# Fitting a nanobody to a GIY-YIG nuclease family protein

The surface this nanobody covers on its target, a GIY-YIG nuclease family protein, consists of a helix, the loop that follows it and a patch near the C-terminus. It presents aromatic rings, polar side chains and exposed backbone. All structures and outcomes here are unverified predictions, computed rather than measured.

Target sequence: MQKAGFVYIMTTITNSVLYVGVTSTLSQRVWQHRTKYYPNCFTAKYNCVKLVYYYRFDTIAEAIAGEKRLKSRSRAFKIVLIKKRNPDWKDLWEEINE

Starting nanobody: QVQLVESGGGLVQPGGSLRLSCAASGFTFSNTVMTWVRQAPGKGPEWIATINIGGETAYDDSTKGRFTISRDNAKNTLYLQMTSLKPEDTALYYCAKLEPSGGPRSLLSKAYRGPGTQVTVSS

This is the structural model for those sequences.
């Protein structure tokens, strides 16, 4: 069985900086961002601790391809994508946190 | 058996300082990413600071500049130096170990955190 994958977007509390990532373990990876487990990574340095978007793909390979496509898109495109499901820019952490 | 024991809490006036300690045993402290978390009554846990095995640190914005996390690997002890304390800093403070494959359950599990030490900031 192929493992599901997720493309996700982290942002700052003020929604000023966007980070696009991909993972097979969404809650664990977002937890690492929120606790700044890797202090020198982009999200730790720019304080991107709020999860504002995620999308589940049937396979991690599809998620990796999706992440590459999303990373190549403009900030405006990413904002439209976020607002479709999350118009209020709510932190989705509780939604995915078991 | 993993054991984490916090100390150094107490009652302080606004603007005061405290140094919290966390004595660790039952695991290889020097090879473990460590964190401080606090929880006020009626609120969920709030992450404060993380220190990795190389001594690099990161802080939540609300305490950055006022709190300093540090570790002494020879003594298996984690520290939190708190200054310019405010009433909103009142909480139970506990140290926790972070695992590379861990998730949010590490802050909920007593196998990964201590019982905490109370800090009360009141005029």
């Amino acid at each position: 069985m192929q493992k599901a994958g997720f493309v996700y977007i982290m942002t700052t509390i003020t929604n000023s900086v966007l980070y696009v990532g991909v993972t097979s373990t969404l809650s664990q990876r977002v937890w690492q961002h929120r606790t700044k487990y890797y202090p020198n990574c982009f999200t730790a340095k720019y304080n991107c601790v709020k999860l504002v978007y995620y999308y589940r793909f049937d396979t991690i390979a599809e998620a990796i391809a999706g992440e590459k496509r999303l990373k190549s898109r403009s900030r405006a495109f990413k904002i439209v994508l976020i607002k479709k499901r999350n118009p209020d820019w709510k932190d989705l952490w509780e939604e995915i946190n078991e | 058996q993993v054991q984490l024991v916090e100390s150094g809490g107490g009652l302080v006036q606004p603007g005061g300082s405290l140094r919290l300690s966390c004595a660790a045993s039952g695991f290889t402290f020097s090879n473990t990413v460590m964190t401080w978390v606090r929880q006020a009554p009626g609120k969920g846990p709030e992450w404060i600071a993380t220190i990795n095995i190389g001594g690099e640190t990161a802080y939540d914005d609300s305490t950055k500049g006022r709190f300093t996390i540090s570790r002494d690997n020879a003594k298996n002890t984690l520290y939190l130096q708190m200054t310019s304390l405010k009433p909103e800093d009142t909480a139970l403070y506990y140290c926790a170990k972070l695992e590379p494959s861990g998730g949010p359950r590490s802050l909920l599990s007593k196998a990964y955190r201590g019982p905490g030490t109370q800090v009360t900031v009141s005029s």

Residues are numbered sequentially along each chain, not by an antibody scheme. Initially, the binder's CDR2 lies along target T35, K36, P39 and N40, while CDR1 meets target Y37. CDR3 also meets that ring and reaches target Q28, W31, Q32, W93 and N97. Each candidate is built from, and compared with, the current lead, beginning with this design.

## Candidate 1

Which way does predicted affinity move with G54->K, E56->Y and L98->M?

Result: Upward, and this becomes the current lead. In CDR2, G54 has no stable contact, whereas K54 rests against target P39 and takes over the hydrogen bond to target N40 from binder E56. Y56 keeps target P39 and adds A44 and K45. In CDR3, L98 meets only target Y37, while the longer, flexible M98 also reaches W31 and T35.

The pose shifts: binder W47 and T50 lose their hydrogen bonds to the target T35 backbone, and binder N52 gains one to the target K36 backbone. Broader packing plausibly explains the gain, but no single substitution can take the credit.

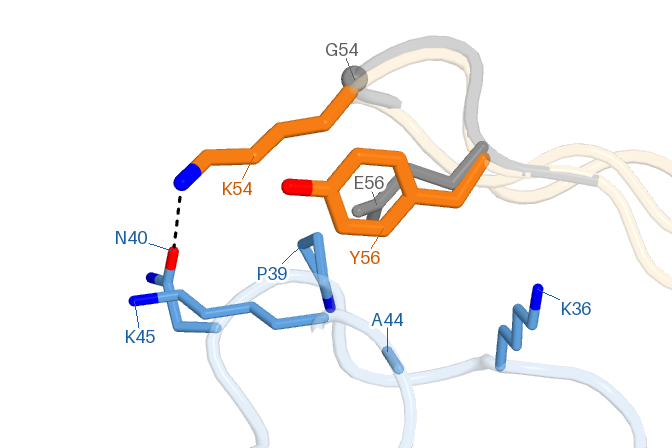
E56->Y and G54->K near target P39, N40, A44 and K45, with the old binder laid onto the new pose, old side chains gray, new ones orange and target residues blue. Dashes in these pictures mark polar contacts in a single prediction; some don't hold up in repeat predictions, and the text doesn't count them.

## Candidate 2

Is the variant with A58->L and M98->E predicted to bind more strongly?

Result: No, it appears to bind far more weakly. In the current lead, binder A58 sits against target T35 and K36, and binder M98 lies among target W31, T35 and Y37. The variant cannot be placed reliably, so its contacts are unknown. Burying a carboxylate between aromatic rings is a likely cost, and the leucine's own effect cannot be separated out.

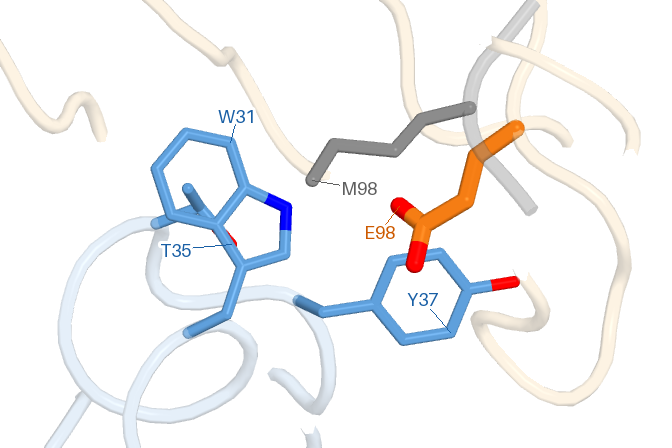
M98->E laid onto the earlier pose, beside target W31, T35 and Y37.

## Candidate 3

The budget covers only variants that improve binding. Does A58->K with S101->N qualify?

Result: It doesn't; predicted binding drops steeply. Binder S101 in CDR3 only grazes target Q28 and Q32, whereas binder A58 lies directly against target T35 and K36. A lysine there could be repelled by the target's own lysine, although no dependable pose is available to check this.

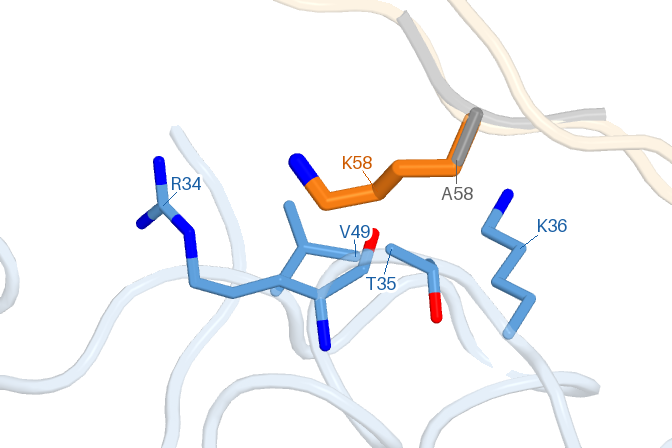
A58->K overlaid on the earlier pose, with target R34, T35, K36 and V49.

## Candidate 4

In which direction do K54->F and R105->L take the modelled affinity?

Result: Sharply downward. Binder K54 hydrogen-bonds to target N40, which a phenylalanine side chain cannot do. Binder R105 in CDR3 has no lasting contact to lose. That casts suspicion on position 54, but the variant's placement is uncertain, and both substitutions remove a positive charge.

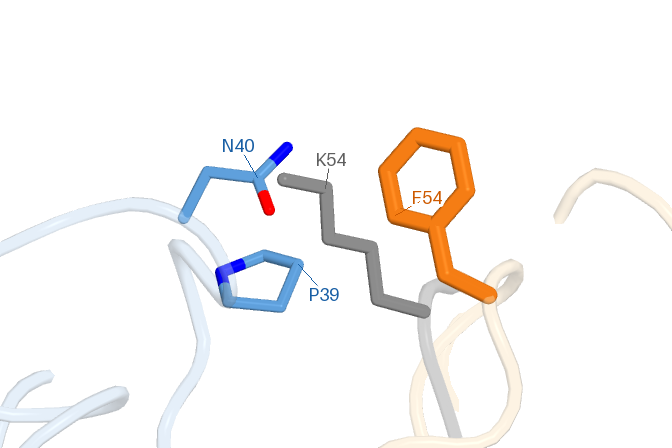
K54->F beside target P39 and N40.

## Candidate 5

Are T50->S, G103->I and R105->Y together expected to strengthen binding?

Result: No, predicted binding is weaker. In CDR2, T50 leans on target T35, while S50, lacking the methyl group, hydrogen-bonds to that residue's backbone instead. In CDR3, I103 skims target W31 much as glycine does and brushes Q28, and binder Y105 only just reaches target N97. The added bulk seems to buy little packing, and the new hydrogen bond does not secure a gain.

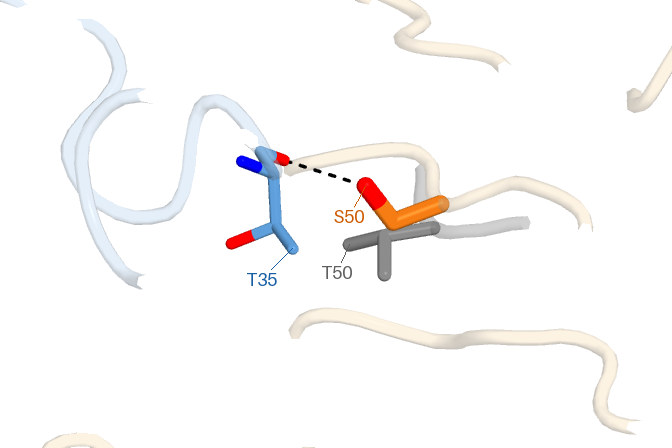
T50->S beside target T35.

## Candidate 6

If only stronger binders are funded, does the combination of V33->L, E99->K and P104->L qualify?

Result: It doesn't; computed binding falls a long way. In the current lead, V33 of CDR1 rests on target Y37, binder E99 grazes the same ring, and P104 of CDR3 lies against target W31 and W93. No trustworthy pose emerges for the variant. Proline both stiffens a loop and fits well against tryptophan, so its loss is one plausible cause.

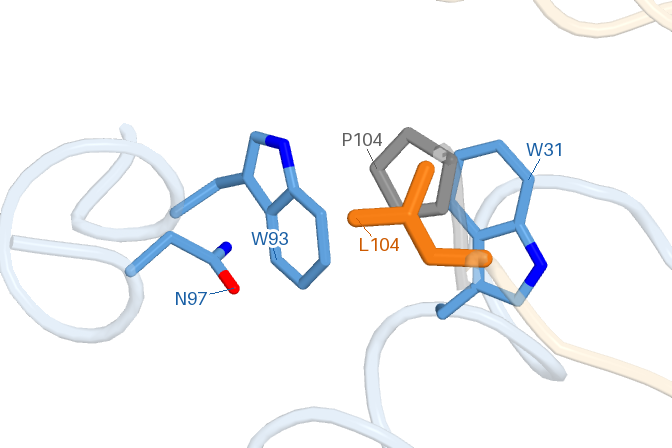
P104->L with target W31, W93 and N97.

## Candidate 7

Where does predicted affinity go with I53->K and A58->E?

Result: Far downward. Both substitutions put charge on nonpolar CDR2 contacts: I53 against target P39, and A58 against target T35 and K36. The new contacts cannot be assigned with confidence. Both signs of charge at position 58 have now accompanied large losses, suggesting a site that prefers uncharged groups, though neither is tested alone.

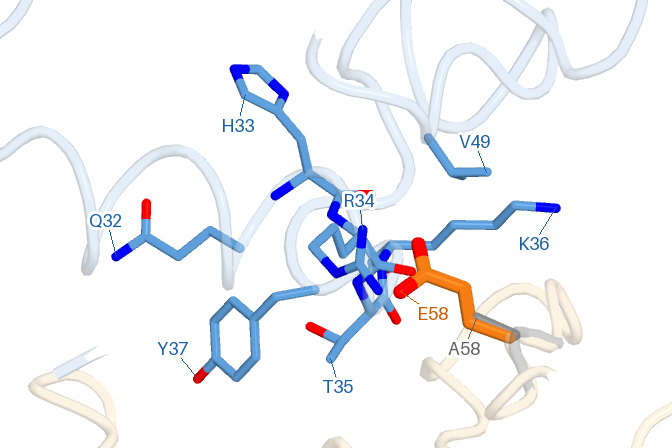
A58->E laid onto the earlier pose, near target R34, T35, K36 and V49.

## Candidate 8

Is the variant with I53->Q and K110->G predicted to bind more tightly?

Result: Yes, it appears to, and it becomes the current lead. Binder Q53 keeps the contact that isoleucine makes with target P39. Position 110 in CDR3 has no persistent target contact before or after, while elsewhere binder L107 settles against target W31. Glycine may let the loop adjust, but the contacts at the substituted positions do not explain the gain.

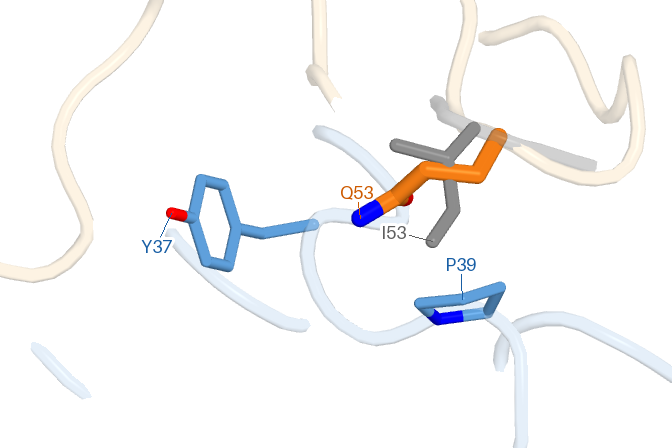
I53->Q beside target Y37 and P39.

## Candidate 9

There is money only for improved binding. Does K54->N with M98->I make the cut?

Result: It doesn't; modelled binding is much weaker. Asparagine may be too short to copy binder K54, which lies along target P39 and bonds to N40. Isoleucine stays hydrophobic but branches near the backbone, so it may fit among target W31, T35 and Y37 less well than methionine. Without a credible pose, both explanations remain inferences.

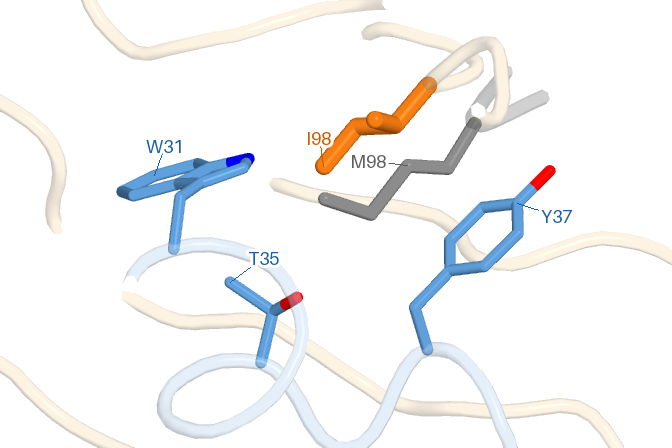
M98->I among target W31, T35 and Y37.

## Candidate 10

Which way do Q53->T, K54->A and G102->L move the computed affinity?

Result: Downward. Binder T53 retains only a trace of glutamine's contact with target P39. Binder A54 still meets that proline but loses the hydrogen bond to target N40. In CDR3, G102 lightly brushes target Q28 and W31, whereas L102 hydrogen-bonds to that tryptophan through its own backbone. This apparently fails to offset the shortened CDR2 side chains.

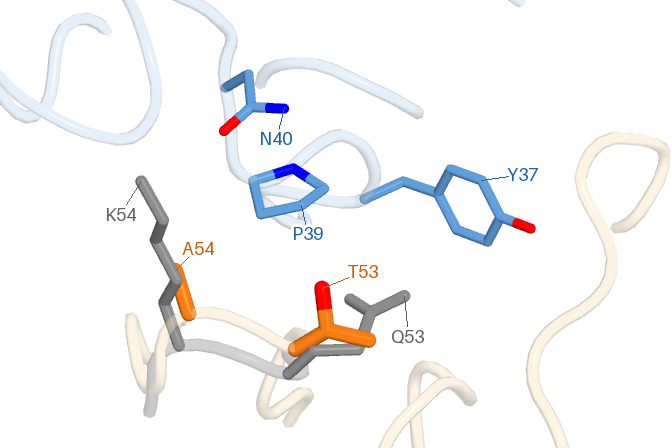
K54->A and Q53->T with target Y37, P39 and N40.

## Candidate 11

Should P104->L with L107->R be expected to bind more strongly?

Result: No, the prediction is far weaker binding. Binder P104 spans target W31 and W93, but leucine keeps only W31. Nearby in CDR3, R107 meets target W31 as L107 does, while bringing a charge to a nonpolar contact. The lost tryptophan contact and the cost of partly burying arginine could both contribute.

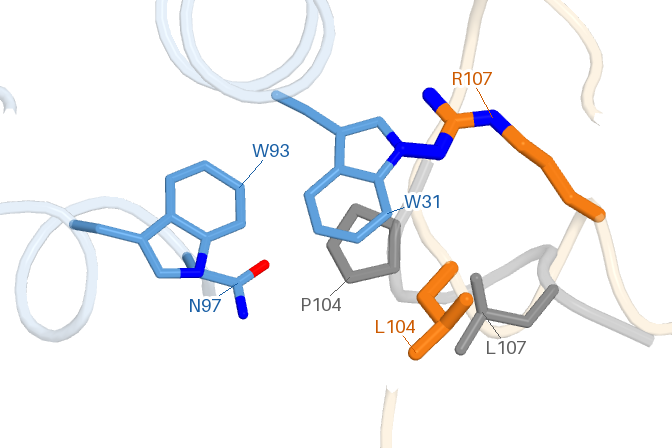
P104->L and L107->R with target W31, W93 and N97.

## Candidate 12

Only gains in binding fit the budget. Do T50->E, Y56->D and T57->R qualify together?

Result: They don't; expected binding declines severely. In the current lead's CDR2, T50 touches target T35, Y56 covers target A44 and K45, and the backbone of T57 bonds to target K36. The variant has no well-defined placement. Losing an aromatic face and crowding charged groups into a close-fitting strip probably works against it.

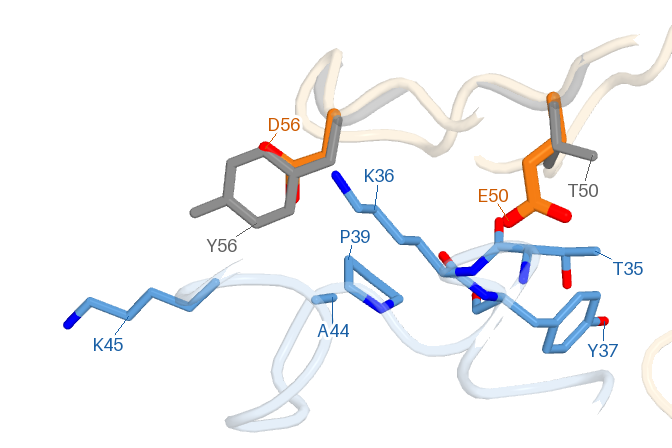
Y56->D and T50->E overlaid on the earlier pose, near target T35, K36, A44 and K45.

## Candidate 13

In which direction does predicted affinity shift with V33->H and G103->Y?

Result: Steeply downward. Binder V33 gives target Y37 a compact, nonpolar partner, and binder G103 sits just within reach of target W31. Histidine is larger and more polar than valine, and tyrosine restricts a backbone that glycine leaves flexible. Either could disturb the fit, but the modelled complex is too uncertain to show how.

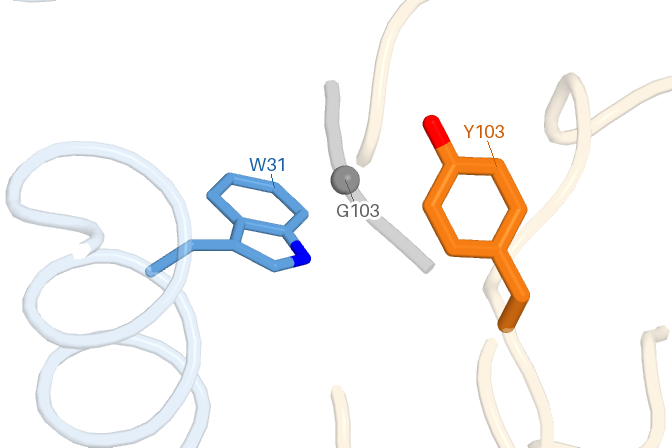
G103->Y laid onto the earlier pose, beside target W31.

## Candidate 14

Is the variant with Q53->R and P104->D predicted to hold the target more strongly?

Result: No, it appears to hold it far more weakly. Binder Q53 adjoins target P39, and binder P104 contacts target W31 and W93; their replacements cannot be located reliably. Aspartate would exchange a rigid, nonpolar ring for a charge beside the tryptophans, a likely mismatch, although arginine may contribute too.

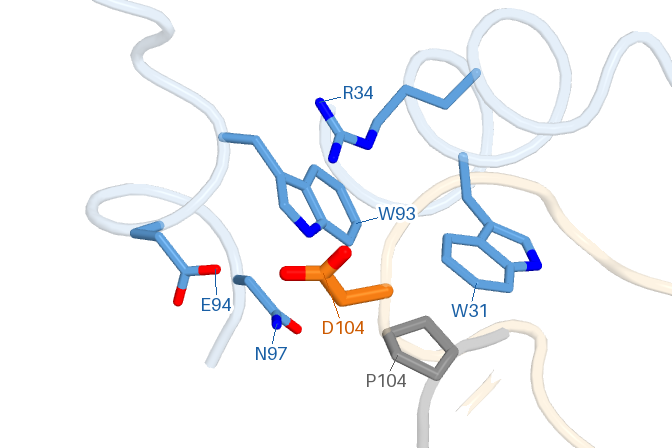
P104->D overlaid on the earlier pose, with target W31, R34, W93, E94 and N97.

## Candidate 15

With funds reserved for better binders, does the set M98->V, E99->I and P104->V earn a place?

Result: It doesn't; predicted binding goes down greatly. Binder V98 keeps methionine's partners, target W31, T35 and Y37. Position 99 trades a faint contact with target Y37 for a bond from its backbone to target W31. Binder V104 keeps that tryptophan but loses target W93, as leucine does in candidate 11.

Elsewhere, binder W47 and A58 leave target T35, and binder N52 leaves target P39. Target R34 gains contact with binder W47 and a salt bridge with binder D60, but that aspartate also approaches the like charge of target E94. Lost packing and repulsion seem to outweigh the additions.

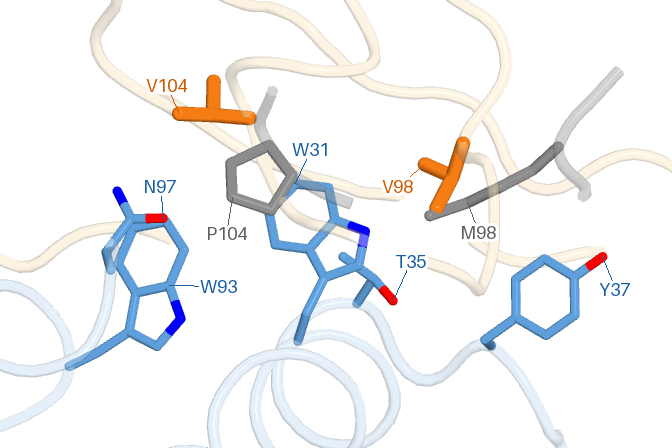
M98->V and P104->V with target W31, T35, Y37 and W93.

## Candidate 16

Which way does modelled affinity move with G55->S, A58->L and P100->S?

Result: Upward, making this the current lead. Where binder A58 meets target T35 and K36, the larger L58 reaches target W31 and R34. In CDR3, S100 preserves proline's packing against target Y37 and its backbone bond to target Q32, while exchanging a backbone bond to target Q28 for one to Y37. Position 55 in CDR2 makes no stable contact either way.

Binder Q53 gains a hydrogen bond to the target Y37 backbone. Binder N52 shifts from target P39 to K36, and binder Y56 from target A44 to T35, which binder W47 leaves. Nonpolar contact with the tryptophan and extra bonding around the tyrosine plausibly help, though no substitution is isolated. Leucine's presence here also points to M98->E as the likelier problem in candidate 2.

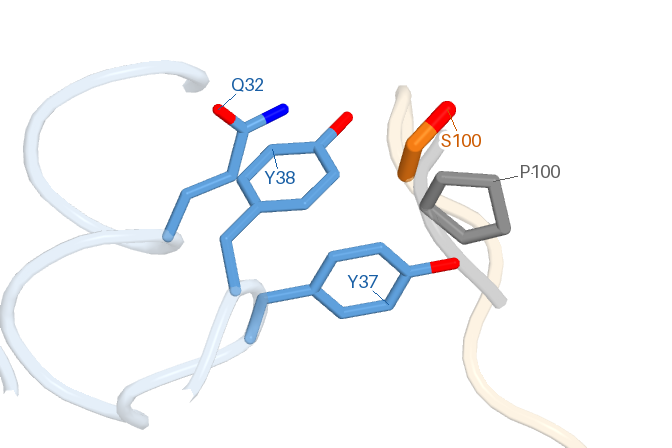
P100->S beside target Q32, Y37 and Y38.

## Candidate 17

Is stronger binding predicted for V33->F with S101->N?

Result: No, the variant is expected to bind much more weakly. Binder V33 fits against target Y37, and the backbone of binder S101 now bonds to target Q28. No convincing pose is found after the change. Phenylalanine may crowd the tyrosine, but S101->N also appears in candidate 3 and could share responsibility.

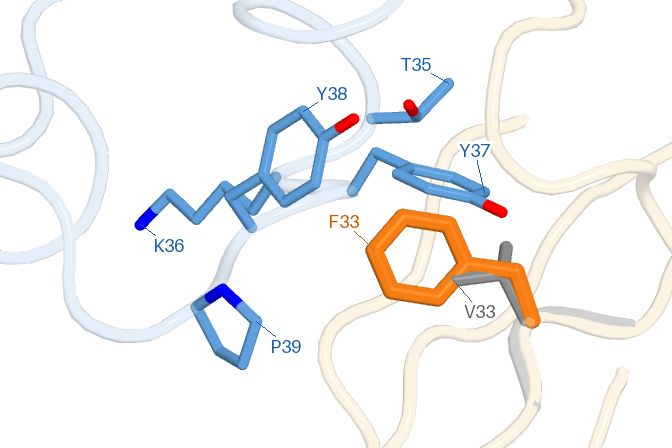
V33->F laid onto the earlier pose, near target K36, Y37, Y38 and P39.

## What this target wants from a binder

The best design overall is candidate 16: QVQLVESGGGLVQPGGSLRLSCAASGFTFSNTVMTWVRQAPGKGPEWIATINQKSYTLYDDSTKGRFTISRDNAKNTLYLQMTSLKPEDTALYYCAKMESSGGPRSLLSGAYRGPGTQVTVSS

It carries I53->Q, G54->K, G55->S, E56->Y, A58->L, L98->M, P100->S and K110->G. Its predicted binding is far better than that of the start, and its modelled interface is moderately confident.

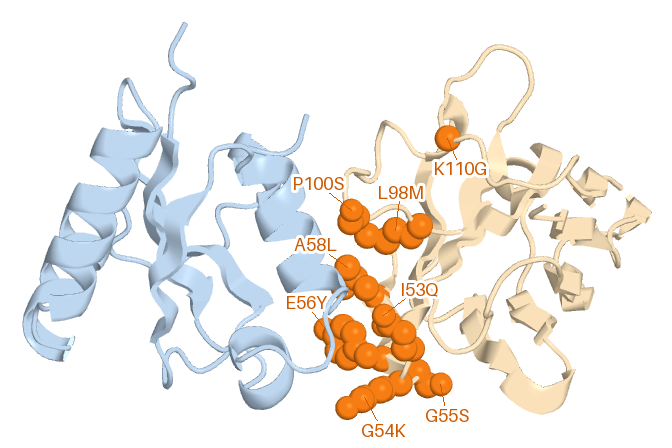
The whole final complex, with the target pale blue, the binder pale orange and side chains that differ from the start as orange spheres.

The predictions favor well-fitted nonpolar side chains around the target's aromatic rings: flexible M98 among target W31, T35 and Y37, compact V33 against target Y37, L58 against target W31 and R34, and rigid P104 across target W31 and W93. The binder's aromatic Y56 extends the packing over target T35 and K36.

Around this core, they favor hydrogen bonds. The binder's long K54 reaches target N40, its amides N52 and Q53 engage the target loop's backbone, and the backbone of binder S100 and S101 bonds to target Q28, Q32 and Y37.

Because substitutions always come in groups, the warnings are tentative. The predictions disfavor charge at binder positions 58 and 98, branched replacements for M98, larger residues at 33 and 103, and any tested replacement of K54 or P104. They favor keeping the packing around the target's rings and P39 over trading it for a new hydrogen bond or salt bridge.